Q: The target is the mitochondrial 10 kDa heat shock protein: MATKLKSAKSIVPLLDRILVQRIKADTKTASGIFLPEKSVEKLSEGRVISVGKGGYNKEGKLAQPSVAVGDRVLLPAYGGSNIKVGEEEYSLYRDHELLAIIKE

The starting minibinder is: GMTIEVRNLSDRQFAQLMVYLLRRAARNGPISLRSFERRLRRMGIRPSPRQRRIVRREFERFRREVARRNS

The two are predicted to dock like this:
């Protein structure tokens, strides 16, 4: 049997869920200074792969997700549900669990 | 420049954000607490008094760890 999923893009997050792929962070600066790796809580950056349609507010109306496909986001140190597609790993988060959107 | 869109964060989440921003800020060399606080304001981050204590705490932890790893 082949795997159930051939591509992460075949995953359609429900409601306010967001599919994210983690981005590996550098441990050394361009100046050669080593940055701390054992900080109390390690954050990861991620790239939004797909987004759900949003969640319903207490008034029953659909609230759009706060992120869009392609956004860079900050992920919490804990949480999320891991999904493996082939040898690649992704994480599924609720919209409110994402800490921030990074815009440059 | 870089801006960051955040929502109400717990103290733990805010501390995580500070560590992340410190790592980015230090990529071009050492940074002082005052300079880091200025950077936060430019990014749109206005810490409450409680959050300012977290900023200072995380800055000092970061500075010590950088010194330790590069001694």
């Amino acid at each position: 049997m082949a795997t159930k999923l051939k591509s992460a893009k075949s995953i359609v997050p429900l409601l306010d869920r967001i599919l994210v792929q983690r981005i590996k962070a550098d441990t050394k600066t361009a100046s050669g200074i080593f940055l701390p790796e054992k900080s109390v809580e390690k954050l990861s950056e991620g790239r939004v792969i797909s987004v759900g349609k949003g969640g319903y507010n207490k008034e029953g109306k659909l609230a759009q997700p706060s992120v869009a496909v392609g956004d860079r986001v900050l992920l919490p140190a804990y949480g999320g549900s891991n999904i493996k597609v082939g040898e690649e790993e992704y994480s599924l988060y609720r919209d409110h669990e994402l800490l921030a959107i990074i815009k440059e | 420049g870089m801006t960051i869109e955040v929502r109400n964060l717990s103290d733990r989440q805010f501390a995580q954000l500070m560590v992340y921003l410190l790592r980015r800020a230090a990529r071009n060399g050492p940074i002082s607490l005052r300079s880091f606080e200025r950077r936060l304001r430019r990014m749109g981050i206005r810490p409450s008094p409680r959050q300012r204590r977290i900023v200072r705490r995380e800055f000092e932890r970061f500075r010590r760890e950088v010194a330790r790893r590069n001694s």

A: All structures and binding effects discussed here are computed, not measured.

Q: What does p.Glu5Asp + p.Phe62Met do to the binder?

A: The modelled interface deteriorates sharply. In the parent, Glu5 makes a backbone hydrogen bond to target Ile101 and a salt bridge to target Lys103, while Phe62 rests against target Pro36. The mutant cannot be placed reliably, and neither substitution can be singled out.

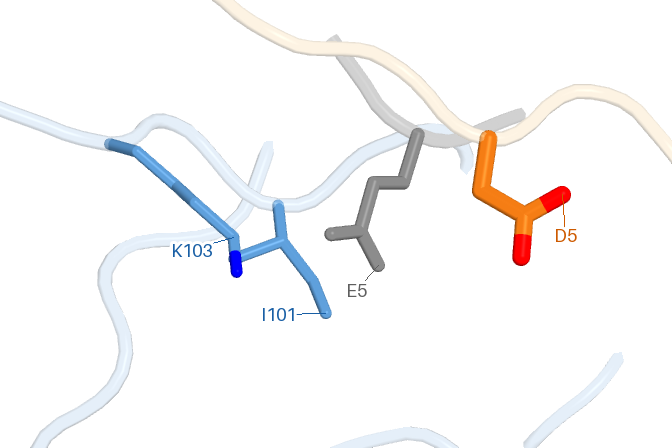
p.Glu5Asp near target Ile101 and Lys103, with the old side chain gray, the new one orange and target residues blue. Dashes in these pictures mark polar contacts in a single prediction; the text follows the consensus of the predictions, so the two can differ.

Q: And p.Val19Leu?

A: Predicted affinity is essentially unchanged, so the parent stays. Valine grazes target Glu41 and leucine grazes target Ser39, so the extra carbon apparently finds little to grip.

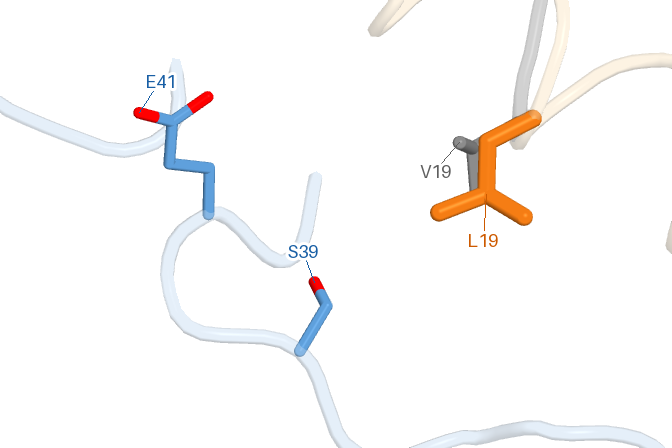
p.Val19Leu near target Ser39 and Glu41.

Q: What about p.Arg23Gln?

A: The modelled interface holds level, and arginine stays. Glutamine gives up hydrogen bonds to the backbone of target Asp26 and Pro36 and only brushes target Leu35, which binder Phe62 now contacts. Those bonds seem dispensable.

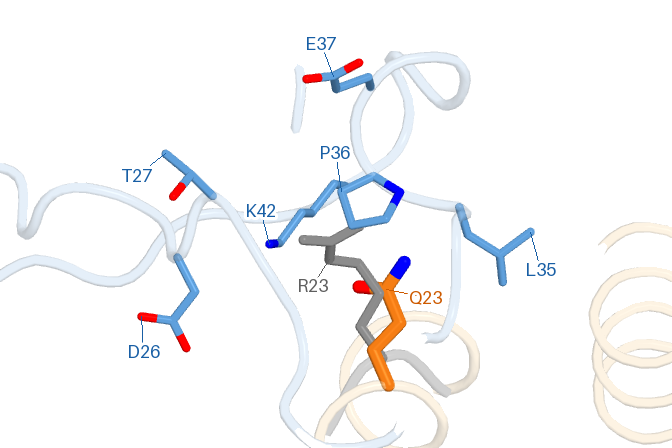
p.Arg23Gln near target Asp26, Leu35 and Pro36.

Q: How does p.Arg61Tyr fare?

A: It is expected to make little difference and is not kept. Arginine has no lasting target contact, and tyrosine just reaches target Lys38. New contacts elsewhere, including a salt bridge from binder Glu58 to that lysine, bring no net gain.

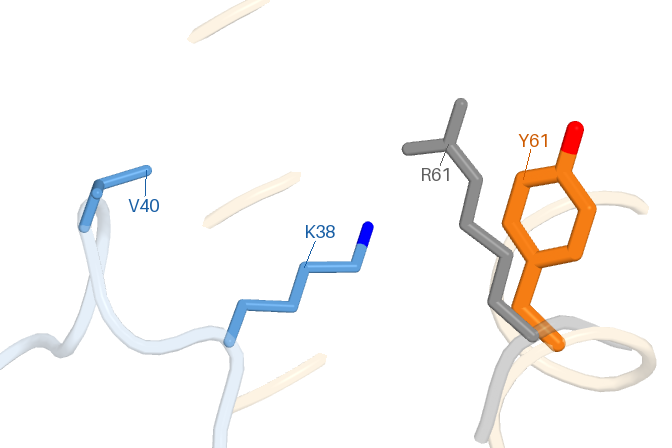
p.Arg61Tyr near target Lys38 and Val40.

Q: And p.Arg69Val, in the same helix?

A: Predicted affinity rises, making this the parent. Arginine skims the target loop from Phe34 to Glu37, whereas valine settles against target Phe34. A compact hydrophobic group probably suits that aromatic ring better than a long, charged one.

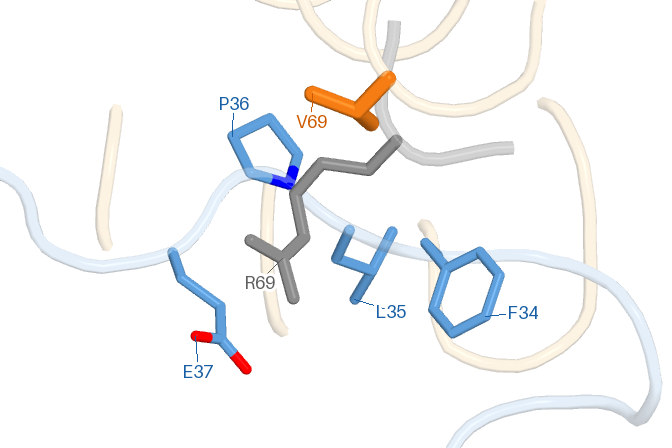
p.Arg69Val near target Phe34, Leu35, Pro36 and Glu37.

Q: What happens with p.Gln16Arg?

A: It is expected to hurt and is dropped. Glutamine hydrogen-bonds to target Glu41 and lies against target Leu43. Arginine could in principle pair with that glutamate, but no dependable pose emerges, so the cause is unclear.

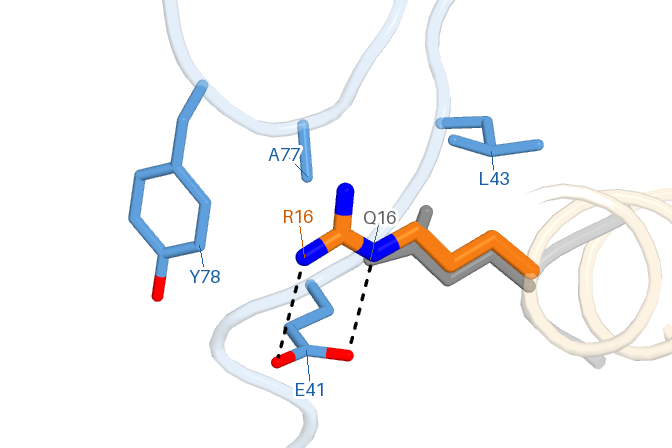
p.Gln16Arg near target Glu41, Leu43, Ala77 and Tyr78.

Q: What of p.Thr3Asp + p.Ile4Tyr?

A: The modelled interface deteriorates, so the parent stays. In the binder's first strand, Thr3 pairs backbone to backbone with target Lys103, and Ile4 lightly touches target Ala100 and Ile101. The mutant's placement is uncertain, but losing two β-branched, strand-favoring residues may weaken the pairing.

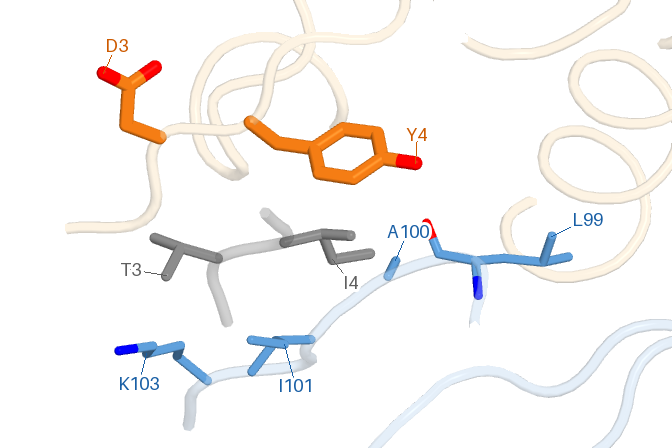
p.Thr3Asp + p.Ile4Tyr laid onto the parent's pose, near target Leu99, Ala100, Ile101 and Lys103.

Q: And p.Asn70Leu?

A: Predicted affinity falls, and asparagine is retained. It lies against target Phe34 and hydrogen-bonds to its backbone, which leucine's side chain cannot do. Leucine makes no stable contact, and binder Phe62 and Val69 also lose their hold on this target loop, suggesting that the bond anchors the helix.

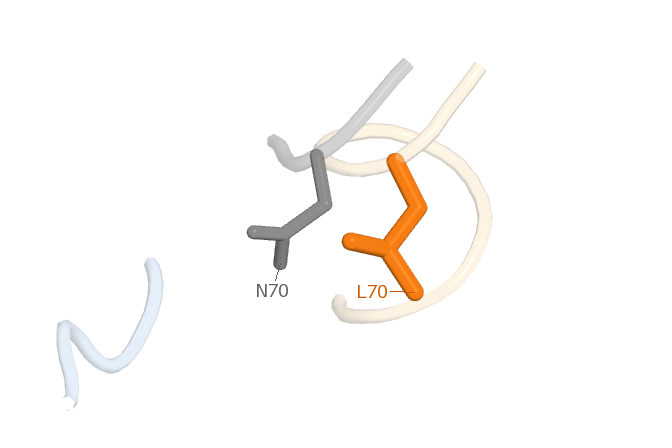
p.Asn70Leu, with the parent binder laid onto the mutant's pose.

Q: What does p.Leu17Tyr + p.Arg24Asn + p.Phe62Tyr do?

A: It is expected to hurt badly and is discarded. In the parent, Leu17 grazes target Leu43 and Leu74, Arg24 forms a salt bridge with target Glu45, and Phe62 meets target Pro36. Crowding or the lost charge could be responsible, but without a trustworthy pose the cause stays open.

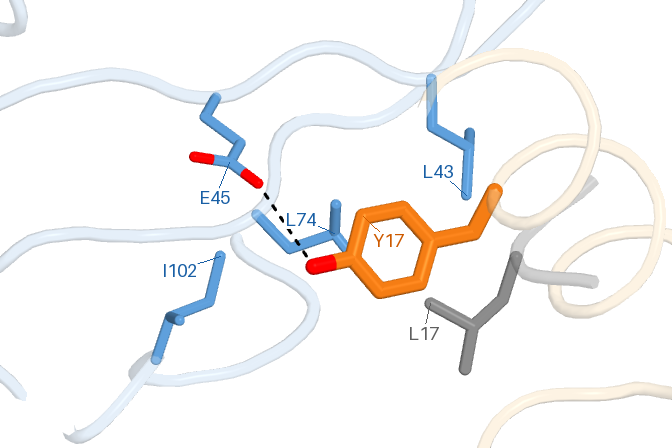
p.Leu17Tyr near target Leu43, Glu45, Leu74 and Ile102.

Q: How about p.Glu5Ile + p.Arg23Val + p.Val66Met?

A: The modelled interface improves greatly, and this becomes the parent. Ile5 loses the salt bridge to target Lys103 but still leans on it and keeps the backbone bond to target Ile101. Val23 trades contacts with target Leu35 and Pro36 for target Ser39 and Leu43, while Met66 covers both Leu35 and Pro36, where valine reached only the proline.

Elsewhere, binder Ile4 and Tyr6's precursor Val6 gain contact with target Ile102 and Ala100, and binder Gln13 bonds to the backbone of target His96, while two polar links to target Glu41 disappear. Better hydrophobic fit plausibly explains the gain, though no one substitution can be credited.

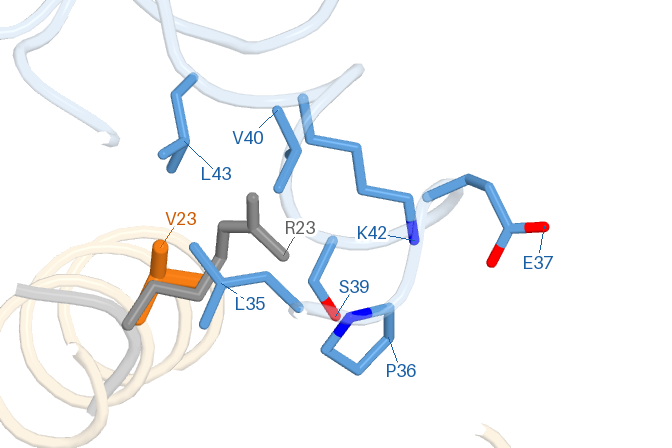
p.Arg23Val near target Leu35, Pro36, Ser39 and Leu43.

Q: And p.Leu9Met + p.Arg24Asp + p.Arg68His?

A: Predicted affinity falls steeply, and the parent stands. Methionine touches target Leu99 as leucine does, and position 68 stays clear of the target. Asp24 loses arginine's salt bridge to target Glu104, and several contacts near the binder's N-terminus vanish. Charge reversal beside an acidic patch is a likely cause, though it is not isolated.

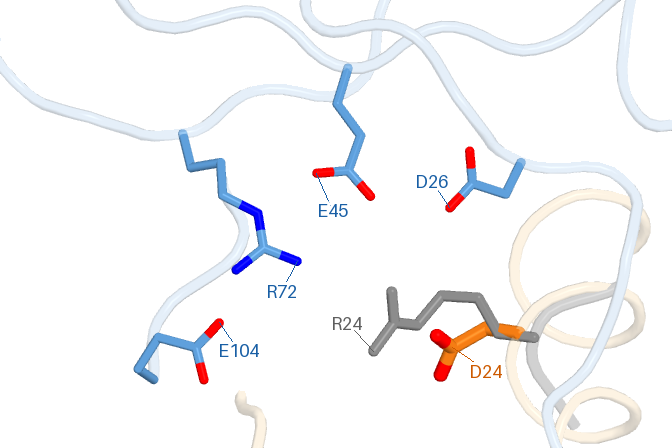
p.Arg24Asp near target Asp26, Glu45, Arg72 and Glu104.

Q: What comes of p.Val6Tyr + p.Gln16Glu?

A: The pair is expected to help and is carried forward. Tyr6 sits against target Ala100, as valine does. Glu16 keeps what glutamine has in this parent, a hydrogen bond to the backbone of target Ala77 and contact with target Leu99. These unchanged partners do not explain the gain.

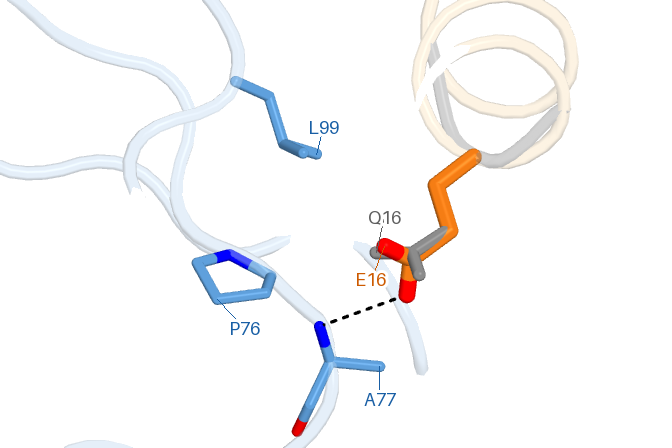
p.Gln16Glu near target Pro76, Ala77 and Leu99.

Q: And p.Arg27Tyr?

A: The modelled interface deteriorates, so arginine stays. Tyrosine spreads over target Asp26 to Thr29 and Leu35, with hydrogen bonds to the backbone, but forfeits arginine's salt bridge to target Asp26. The charge pair appears to be worth more than the broader contact.

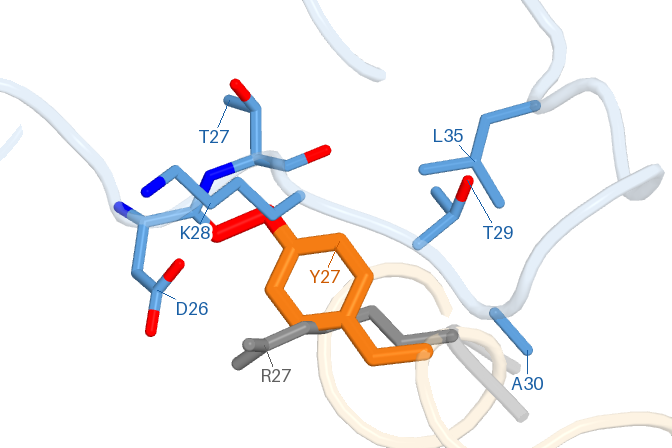
p.Arg27Tyr near target Asp26, Thr27, Lys28, Thr29, Ala30 and Leu35.

Q: What about p.Ile5Lys + p.Tyr20Asp + p.Asn28Val?

A: Predicted affinity falls a long way, and none is kept. Lys5 preserves isoleucine's contacts, and position 28 loses only glancing ones. Tyr20 spans target Leu43, Glu45, Leu74 and Ile102 and hydrogen-bonds to the glutamate, whereas aspartate reaches only the two leucines. A short acid on this largely hydrophobic patch is the leading suspect, though its effect is not separated.

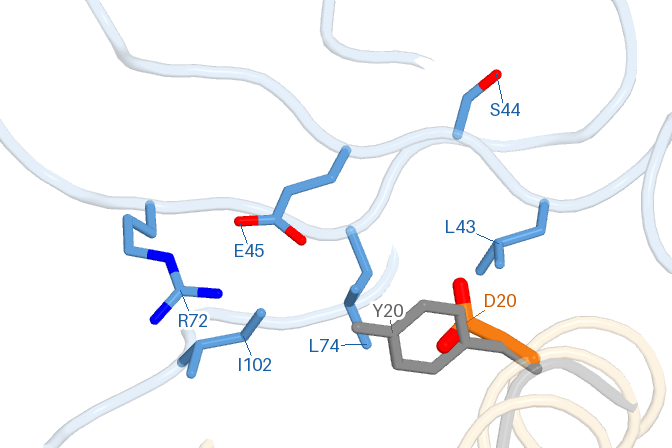
p.Tyr20Asp near target Leu43, Glu45, Leu74 and Ile102.

Q: How does p.Tyr6Trp do?

A: It is expected to hurt, and tyrosine remains. Tyrosine nestles against target Ala100, while tryptophan merely skims target Leu99 and Ala100. The larger ring system may be too bulky to sit closely.

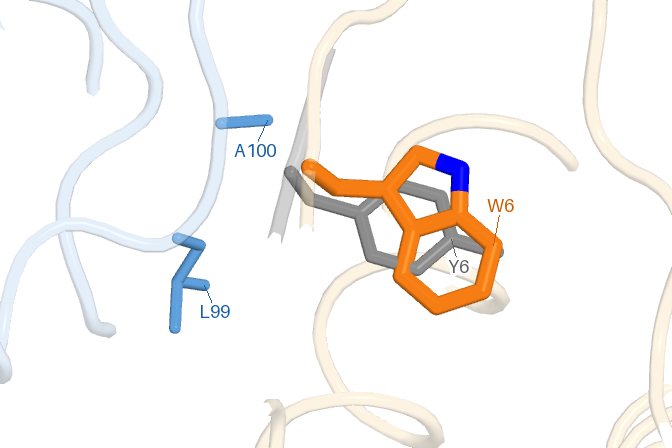
p.Tyr6Trp near target Leu99 and Ala100.

Q: And p.Gly1Tyr + p.Leu17Tyr + p.Val69Lys?

A: The modelled interface deteriorates severely, so the parent is kept. Gly1 and Leu17 touch the target only lightly, while Val69 rests on target Phe34 and Pro36. The mutant has no reliable pose. Lysine restores a long cation where valine outperformed arginine, and Tyr17 again accompanies a large loss, but either explanation is tentative.

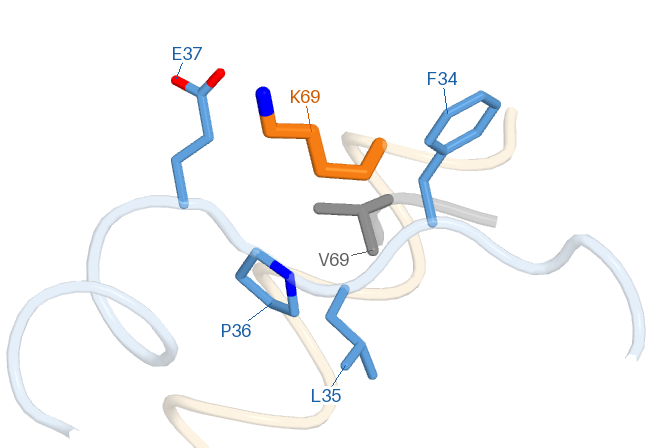
p.Val69Lys near target Phe34, Leu35, Pro36 and Glu37.

Q: What does p.Arg24Leu + p.Arg63Met + p.Met66Val give?

A: Predicted affinity falls, and the mutant is set aside. Leu24 loses the salt bridge to target Glu104, Val66 keeps target Pro36 but loses Leu35, and position 63 is out of contact either way. Binder Arg27 also loses its bridge to target Asp26. Any of these losses could contribute.

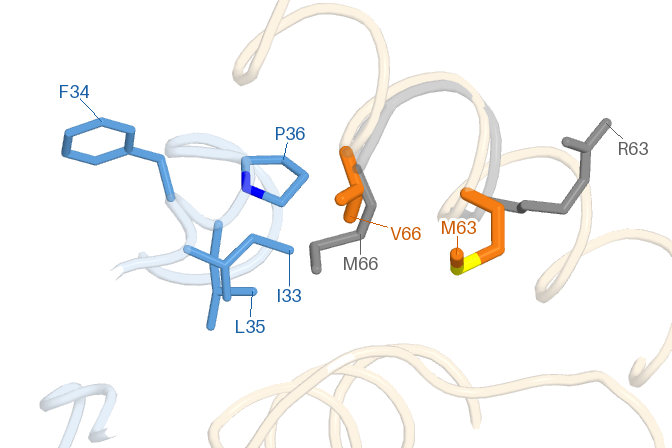
p.Met66Val and p.Arg63Met near target Ile33, Phe34, Leu35 and Pro36.

Q: Which design is best overall?

A: The one carrying p.Glu5Ile + p.Val6Tyr + p.Gln16Glu + p.Arg23Val + p.Val66Met + p.Arg69Val. Its interface is confidently modelled, and its predicted affinity is far above the start's.

Its sequence is: GMTIIYRNLSDRQFAELMVYLLVRAARNGPISLRSFERRLRRMGIRPSPRQRRIVRREFERFRREMARVNS

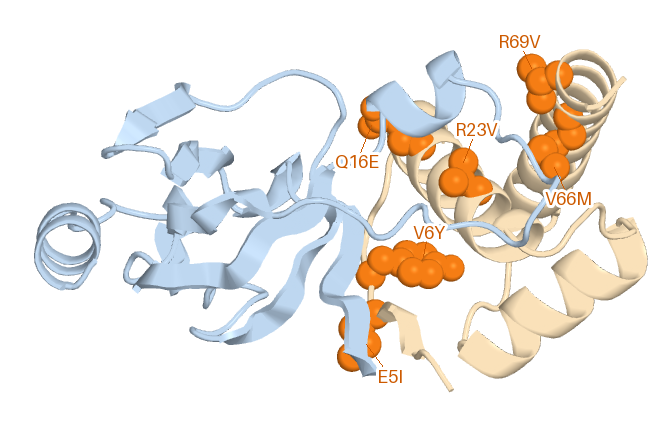
The final complex, with the target pale blue, the binder pale orange and side chains that differ from the start as orange spheres.

Q: What does this target want from a binder?

A: The predictions favor a strand pairing with target Ile101 and Lys103 through binder positions 3 and 5, with β-branched residues at 3 to 5 and tyrosine rather than tryptophan at 6. In the first helix, they favor Tyr20 across target Leu43, Leu74 and Ile102, a small hydrophobic residue at 23, and arginines at 24 and 27 facing target Glu104 and Asp26. Along target Phe34 to Pro36, they favor hydrophobic Phe62, Met66 and Val69, with Asn70 bonding to the backbone.

They disfavor arginine at 16, long cations at 69, tyrosine at 27 and leucine at 70. On evidence from combined substitutions only, they also argue against tyrosine at 17, aspartate at 20 and removing the positive charge at 24.